Biochemist: The target is an antibiotic biosynthesis monooxygenase from Pseudonocardia.

Target sequence: MICAVVTYRVRPGREDEAVTLFGELTAASAQEPGCLTFRVHRSEEDPQEFLLYERYRDDAGLEAHRSSEHFTTLAVNGLFPLLESREPRLYRPLPDQRSQT

Starting antibody Fv, numbered sequentially along each chain: VH: EVQLVESGGGLVQPGRSLRLSCAASGFKFSNYDMHWVRQAPGKGLEWVSGIGILSGSTDYADSVKGRFTISRDNAKNSLYLQMNSLRAEDTALYYCAKNLEWVSLKLIILDYWGQGTLVTVSS VL: DIQMTQSPSSLSASVGDRVTITCRASQSIKNYLNWFQHKPGKAPKLLIYGASILQSGVPSRFSGSGSGTDFTLTISSLQPEDFATYYCQQYKQGPRTTFGQGTKLEIK

Modelled complex:
């Protein structure tokens, strides 16, 4: 299992457009056999900031997500032009811990 | 700022080997698929090889498959190209390039390039 | 492999001119096309990805259009720093990406 935590900072005035694309990306990502979790959150303090919490079954699951048509269309071609910044960070579960969903 | 610095080029005879290196800085190297692209004298750009961020997935242009090996060392922020059985047609300026953040090896969008290192294969 | 054909091979223009460079793919690549600027002795620079999306930090005088097989890079008002060789690149076939032969833009 591999976890991605991704911070998106959306350009001022583009947040509603981004929210629409995040919804579409979430729906498409939920159909991936290797995607266990895909959740988008908006910061309580900064309306430009969003947090994505993603879990994939394994490395192949994450690779399938990154190479999917919906990621290209919705994220790369849709969301990325709306952003000031994006910061993905990868995590793996610590040994001998039971997963909590 | 993003920087990619290639090294290891030089003059070699056909059939010999060279190893190119690319030192990366200014970004989280481990998050990016990395590529080599070359330009022969007076010619256009040709993609050579790419390496993914996970499981060491790699791919090669047909012209170099079986002779070149791409590798990376994330602890050293370094990309490598081992070039064996060099031919005159491998003479080119070799660029290190990074893919757009998180974009798959199969979606080659090279947003930053190095200055290149020259490889000359000649008798 | 998908062949990319650029037109013209070279072009002379003056500062302030509007310039159009075209790229044709041998089969449909949808919008999976990038444009690069390359000056001698410098690193190539990504201008546009996804056929029409301007890369961060690239001046708005650059624009891209097209889909399928026919693509256009436009520079609305040439600046002195825009004299360079321009390349298109398809990425529809995954790692079998190919570049056009280049268009050299020279000062008139």
């Amino acid at each position: 299992m591999i976890c991605a935590v991704v911070t998106y900072r959306v350009r001022p005035g583009r947040e509603d457009e981004a929210v629409t694309l995040f919804g579409e990306l979430t729906a498409a990502s939920a159909q991936e056999p290797g995607c266990l979790t895909f959740r988008v959150h908006r910061s309580e303090e900064d309306p430009q900031e969003f947090l994505l919490y993603e879990r994939y079954r394994d490395d192949a699951g994450l690779e399938a997500h990154r190479s999917s048509e919906h990621f290209t269309t919705l994220a790369v071609n849709g969301l990325f032009p709306l952003l000031e910044s994006r910061e993905p960070r990868l995590y793996r579960p610590l040994p001998d811990q039971r997963s909590q969903t | 700022e993003v920087q990619l610095v290639e090294s290891g080029g030089g003059l070699v005879q056909p059939g010999r080997s060279l190893r190119l290196s690319c030192a990366a800085s200014g970004f989280k190297f481990s998050n990016y698929d990395m590529h080599w692209v070359r330009q022969a004298p007076g010619k256009g750009l040709e993609w050579v090889s790419g390496i993914g961020i996970l499981s060491g997935s790699t791919d090669y242009a047909d012209s170099v498959k079986g002779r070149f090996t791409i590798s990376r060392d994330n602890a050293k922020n370094s990309l490598y190209l081992q070039m064996n059985s060099l031919r005159a047609e491998d003479t080119a300026l070799y660029y290190c390039a990074k893919n757009l953040e998180w974009v798959s090896l199969k979606l080659i969008i090279l947003d930053y390039w190095g200055q290149g290192t020259l490889v000359t294969v000649s008798s | 492999d998908i062949q990319m054909t650029q037109s013209p091979s070279s072009l002379s223009a003056s500062v302030g001119d509007r310039v159009t460079i075209t790229c044709r793919a041998s089969q449909s690549i949808k919008n999976y096309l990038n444009w690069f600027q390359h000056k001698p002795g410098k690193a190539p620079k990504l201008l546009i990805y996804g056929a029409s999306i301007l890369q961060s930090g690239v001046p708005s005088r650059f624009s891209g259009s097209g889909s399928g097989t026919d693509f256009t890079l436009t520079i609305s008002s040439l600046q002195p720093e825009d004299f360079a060789t321009y390349y298109c690149q398809q990425y529809k076939q995954g790692p079998r990406t190919t570049f056009g032969q280049g268009t050299k833009l020279e000062i008139k």

Structural biologist: Every structure and every change in binding here comes from computation, not measurement.

Biochemist: Could HC I53N, in CDR-H2, give the binder a tighter hold on the target?

Structural biologist: No, the predicted hold is looser. HC Ile53 rests against target Arg66, on a helix. Asparagine hydrogen-bonds to that arginine instead, but HC Trp102 loses target Phe71 and HC Glu101 loses target Pro88. The polar bond seems a poor trade for nonpolar packing, so the starting design remains the incumbent.

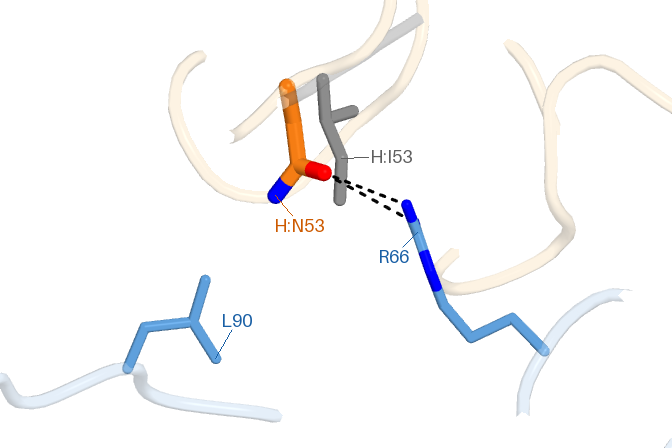
HC I53N beside target Arg66 and Leu90, with the old side chain gray, the new one orange and target residues blue. Each close-up shows one of several predicted models, with close polar atoms joined by dashes; the text counts only contacts that most of the models share.

Biochemist: Say whether HC S55R, in the same loop, raises binding.

Structural biologist: It does, by a large predicted margin. The serine only grazes target Asp59, and the arginine has no lasting partner, so its own contacts don't explain the gain. Elsewhere, HC Lys28 gains a salt bridge to target Glu87, HC Val103 meets target Phe71, and HC Glu101 replaces HC Leu100 against target Phe80. The benefit may come from this resettling. This variant becomes the incumbent.

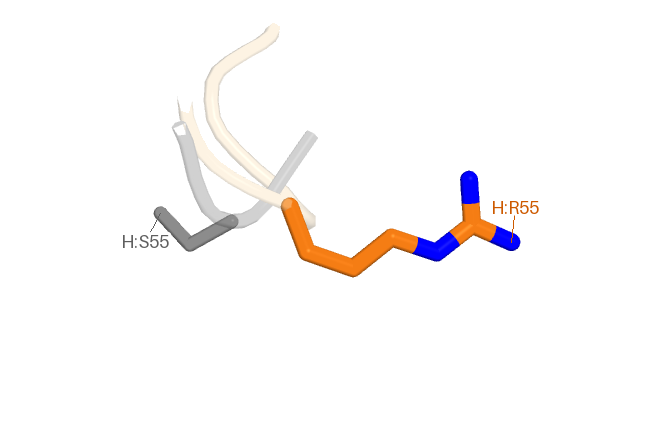
HC S55R, with the old binder laid onto the new pose and no target residue near enough to draw.

Biochemist: True or false: HC D33Q, in CDR-H1, strengthens binding to the target.

Structural biologist: False; predicted binding gets much weaker. HC Asp33 forms a salt bridge with target Arg66, though it also lies near the like-charged target Glu63. Neutral glutamine removes both interactions, and HC Ile53 slips off Arg66 too. The bridge is apparently worth more than relief from the repulsion, and the aspartate stays.

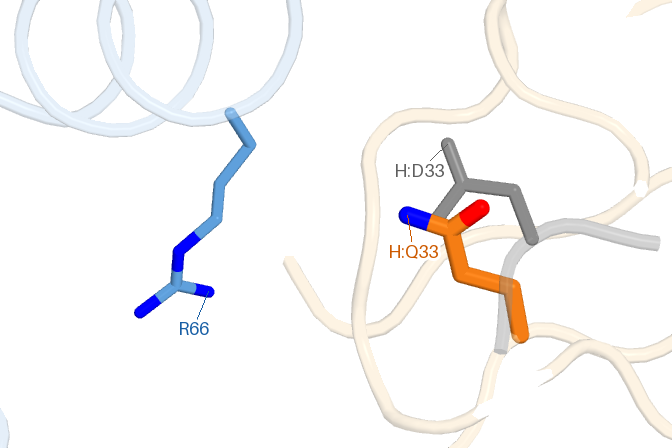
HC D33Q with target Arg66.

Biochemist: Could LC P95A, in CDR-L3, tighten the hold?

Structural biologist: Yes, the model gives a tighter hold. Neither proline nor alanine keeps up any contact with the target, so the contacts offer no explanation. Releasing proline's backbone constraint might help the loop settle, but that is conjecture. The edit joins HC S55R in the incumbent.

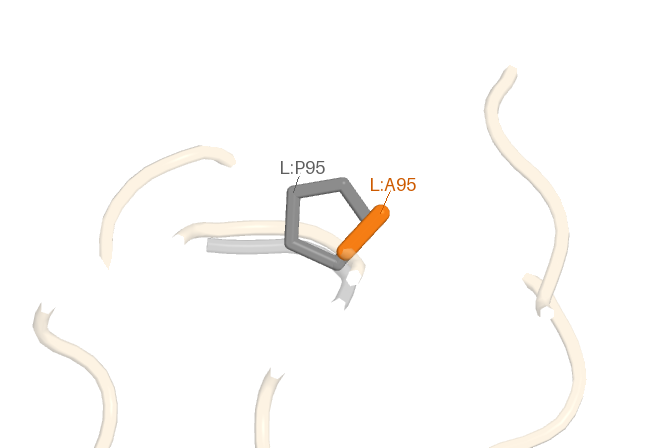
LC P95A, with no target residue near enough to draw.

Biochemist: Say whether LC I53L, in CDR-L2, raises binding.

Structural biologist: It does, in the prediction. Both isomers lie against target Asn77, on a helix. With leucine, LC Tyr49 gains a hydrogen bond to Asn77, LC Asn31 gains one to target Glu69, and HC Leu100 reaches target Val76. Moving the branch point away from the backbone may let these neighbors seat better. The incumbent takes this edit too.

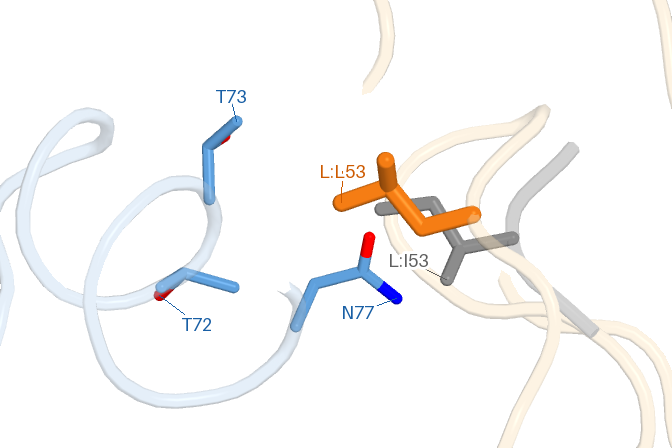
LC I53L with target Thr72, Thr73 and Asn77.

Biochemist: True or false: HC W102F, in CDR-H3, strengthens binding.

Structural biologist: False; computed binding falls sharply. The tryptophan spans target Arg66 and Phe71 on the helical side and Arg86, Pro88 and Leu90 on a strand. Phenylalanine keeps the backbone hydrogen bond to Arg66 and picks up target Leu62, but lets go of Phe71 and Arg86. The smaller ring probably cannot fill the space, so tryptophan stays.

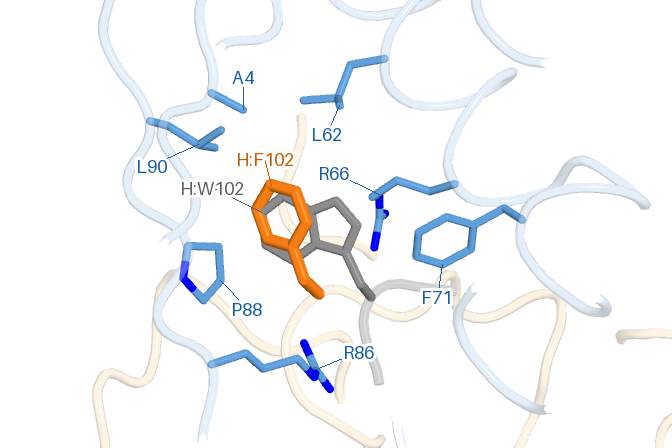
HC W102F among target Leu62, Arg66, Phe71, Arg86, Pro88 and Leu90.

Biochemist: Could HC K106R, farther along that loop, give a tighter hold?

Structural biologist: No, the predicted hold stays similar. Lysine just brushes target Ser67, while arginine lies more fully against it. The charge is the same and no salt bridge forms, so the extra contact seems to add little. The incumbent keeps lysine.

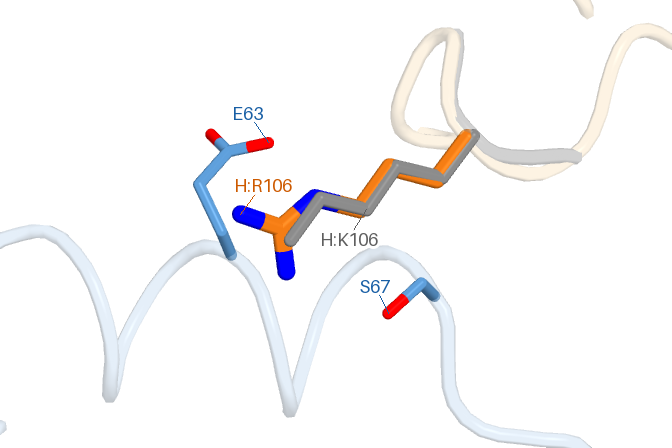
HC K106R with target Glu63 and Ser67.

Biochemist: Say whether HC L54F, in CDR-H2, raises binding.

Structural biologist: It doesn't; it lowers predicted binding greatly. Leucine sits against target Asp59, whereas phenylalanine leaves it for target Leu62, Arg66 and Leu90. That looks like a good home for a hydrophobic group, but the rigid ring may intrude where HC Trp102 already meets Arg66 and Leu90. Leucine stays.

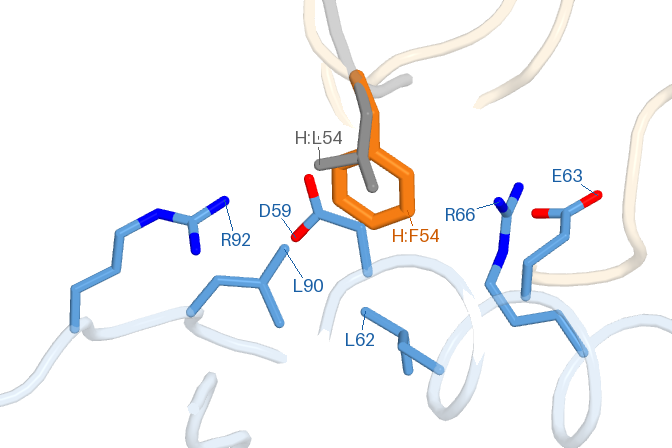
HC L54F with target Asp59, Leu62, Arg66 and Leu90.

Biochemist: True or false: HC W102Y, in CDR-H3, strengthens binding.

Structural biologist: False; modelled binding is far weaker. Tyrosine still touches target Arg66, Arg86 and Pro88, but loses Phe71, Leu90 and the backbone hydrogen bond to Arg66. Both smaller aromatics give up Phe71, which suggests that this site needs the breadth of the indole. The incumbent is unchanged.

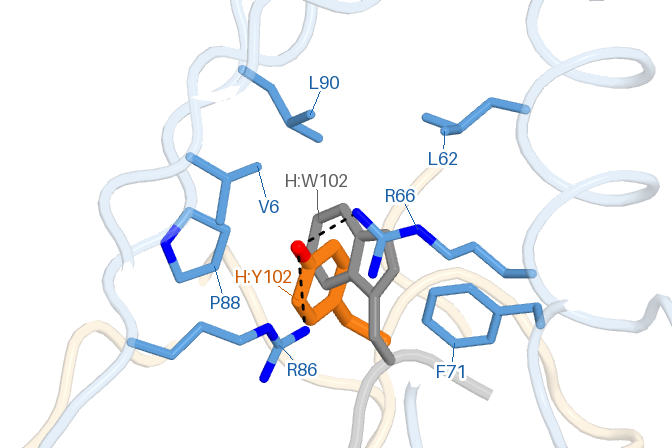
HC W102Y among target Arg66, Phe71, Arg86, Pro88 and Leu90.

Biochemist: Could HC I109Q, near the end of CDR-H3, tighten the hold?

Structural biologist: No, the predicted hold is much looser. The isoleucine has no sustained target contact, and glutamine only skims target Val76 and Asn77. Yet HC Leu100, Glu101 and Val103 lose their contacts with target Val76, Phe80 and Phe71, respectively. I infer that the isoleucine braces the loop from behind. It stays.

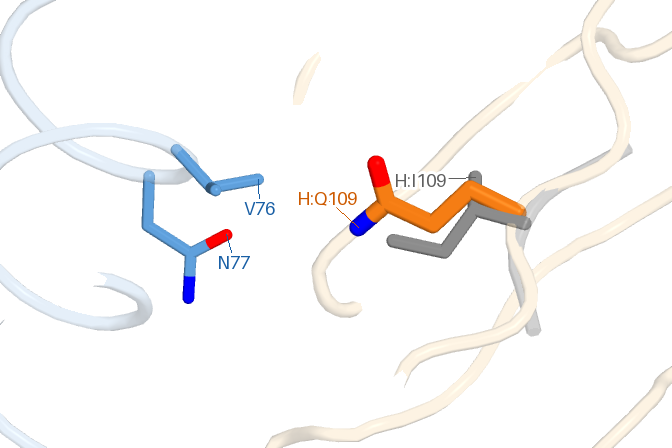
HC I109Q with target Val76 and Asn77, the old binder laid onto the new pose.

Biochemist: Say whether HC L54M, in CDR-H2, raises binding.

Structural biologist: It doesn't; computed binding is flat. Methionine trades leucine's contact with target Asp59 for one with target Ile2. A flexible nonpolar chain of similar size seems to fit where the aromatic ring is costly. With nothing gained, the incumbent keeps leucine.

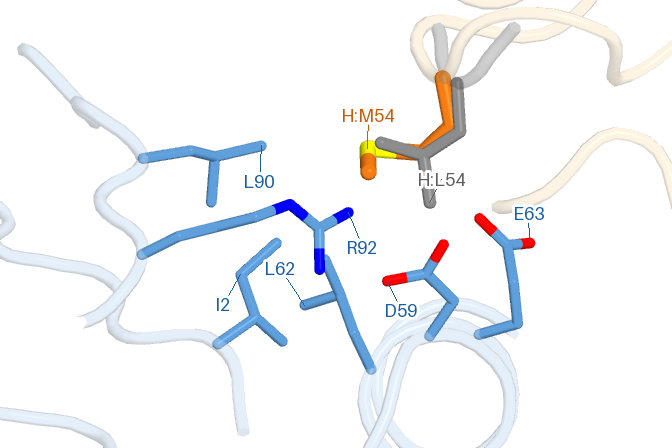
HC L54M with target Ile2, Asp59, Leu62 and Leu90.

Biochemist: True or false: HC S104P, in CDR-H3, strengthens binding.

Structural biologist: False; predicted binding drops steeply. The serine hydrogen-bonds to target Glu63, makes a backbone-to-backbone hydrogen bond with target Arg66, and nestles against Arg66 and Ser67. Proline has neither a hydroxyl nor a backbone NH, and keeps only the packing with Arg66. HC Glu101 also loses its salt bridge to target Arg86. Those polar links probably anchor the loop, and serine stays.

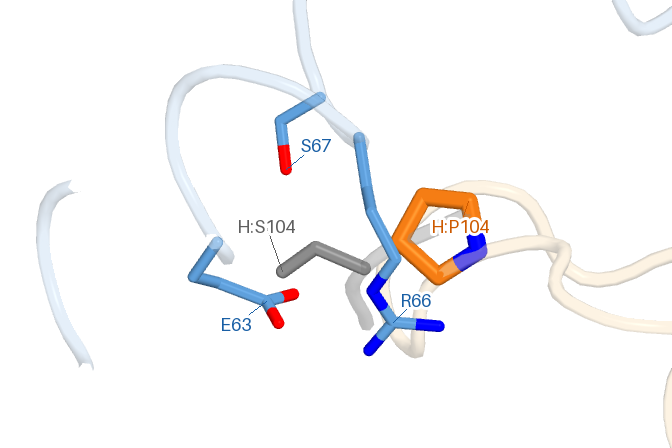
HC S104P with target Glu63, Arg66 and Ser67.

Biochemist: Could LC L54Q, in CDR-L2, give a tighter hold?

Structural biologist: No, the modelled hold is about the same. LC Leu54 hydrogen-bonds to target Asn77 through its backbone. With glutamine only a glancing contact remains, so that bond may contribute little. The incumbent stands.

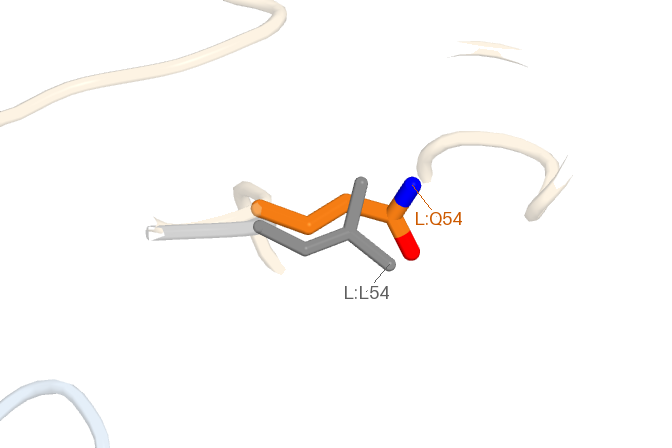
LC L54Q, with no target residue near enough to draw.

Biochemist: Say whether LC L54Y, at the same position, raises binding.

Structural biologist: It doesn't; predicted binding is level. Tyrosine preserves the backbone bond to target Asn77, and its ring finds no partner on the target, presumably because it points away. The edit is not kept.

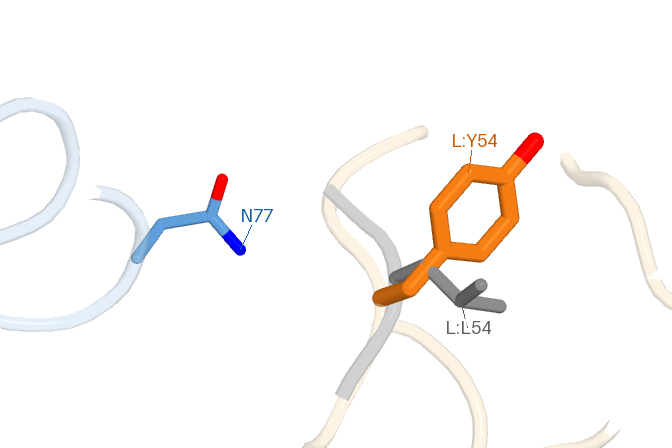
LC L54Y with target Asn77.

Biochemist: True or false: LC L54P strengthens binding.

Structural biologist: False; computed binding is essentially unchanged. The backbone bond to target Asn77 survives, presumably through the carbonyl, since proline has no NH to donate. With amide, aromatic and cyclic side chains all tolerated, this position appears largely indifferent. Leucine remains.

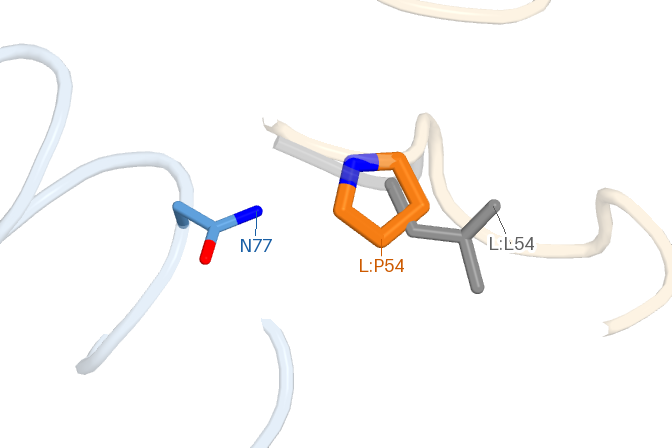
LC L54P with target Asn77.

Biochemist: Could HC L54E, in CDR-H2, tighten the hold?

Structural biologist: No, the predicted hold is far looser. Glutamate keeps leucine's contact with target Asp59, adds target Leu62 and Glu63, hydrogen-bonds to the Glu63 backbone and forms a salt bridge with target Arg66. But it puts a negative charge beside acidic residues, and CDR-H3 loses its contact with target Val76. Repulsion and the cost of shedding water may outweigh the new bonds. Like phenylalanine, it also reaches Arg66, which leucine and methionine leave alone. The incumbent stands.

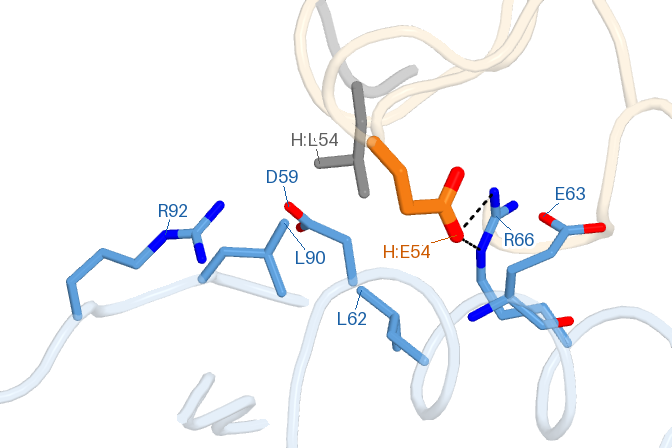
HC L54E with target Asp59, Leu62, Glu63 and Arg66.

Biochemist: Which design comes out best overall?

Structural biologist: The one carrying HC S55R, LC P95A and LC I53L. It is predicted to bind far better than the starting design, and its interface is modelled with confidence.

Final sequences: VH: EVQLVESGGGLVQPGRSLRLSCAASGFKFSNYDMHWVRQAPGKGLEWVSGIGILRGSTDYADSVKGRFTISRDNAKNSLYLQMNSLRAEDTALYYCAKNLEWVSLKLIILDYWGQGTLVTVSS VL: DIQMTQSPSSLSASVGDRVTITCRASQSIKNYLNWFQHKPGKAPKLLIYGASLLQSGVPSRFSGSGSGTDFTLTISSLQPEDFATYYCQQYKQGARTTFGQGTKLEIK

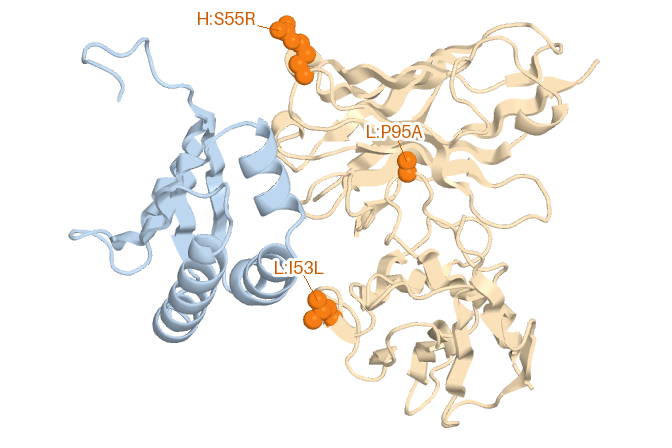
The whole final complex, with the target pale blue, the binder pale orange and the side chains that differ from the start as orange spheres.

Biochemist: So what does this target want from a binder?

Structural biologist: The predictions favor a close fit around target Arg66: aspartate at HC 33 for the salt bridge, nonpolar isoleucine at HC 53, and serine at HC 104 to bond with its backbone and with target Glu63. They favor tryptophan at HC 102, reaching from target Phe71 to the strand bearing Pro88 and Leu90, and isoleucine at HC 109, probably as loop support. HC 54 suits leucine or methionine.

Around that core, the favored design pairs HC Lys28 with target Glu87, HC Glu101 with target Arg86, and LC Lys30 with target Glu69, while leucine at LC 53 lies against target Asn77. Arginine at HC 55 and alanine at LC 95 are favored without lasting target contacts of their own. LC 54 is permissive, and HC 106 accepts lysine or arginine.

The predictions argue against a smaller ring at HC 102, proline at HC 104, an aromatic or acidic residue at HC 54, and amide side chains at HC 33, 53 or 109. A new contact offers little if it unsettles the packing already there.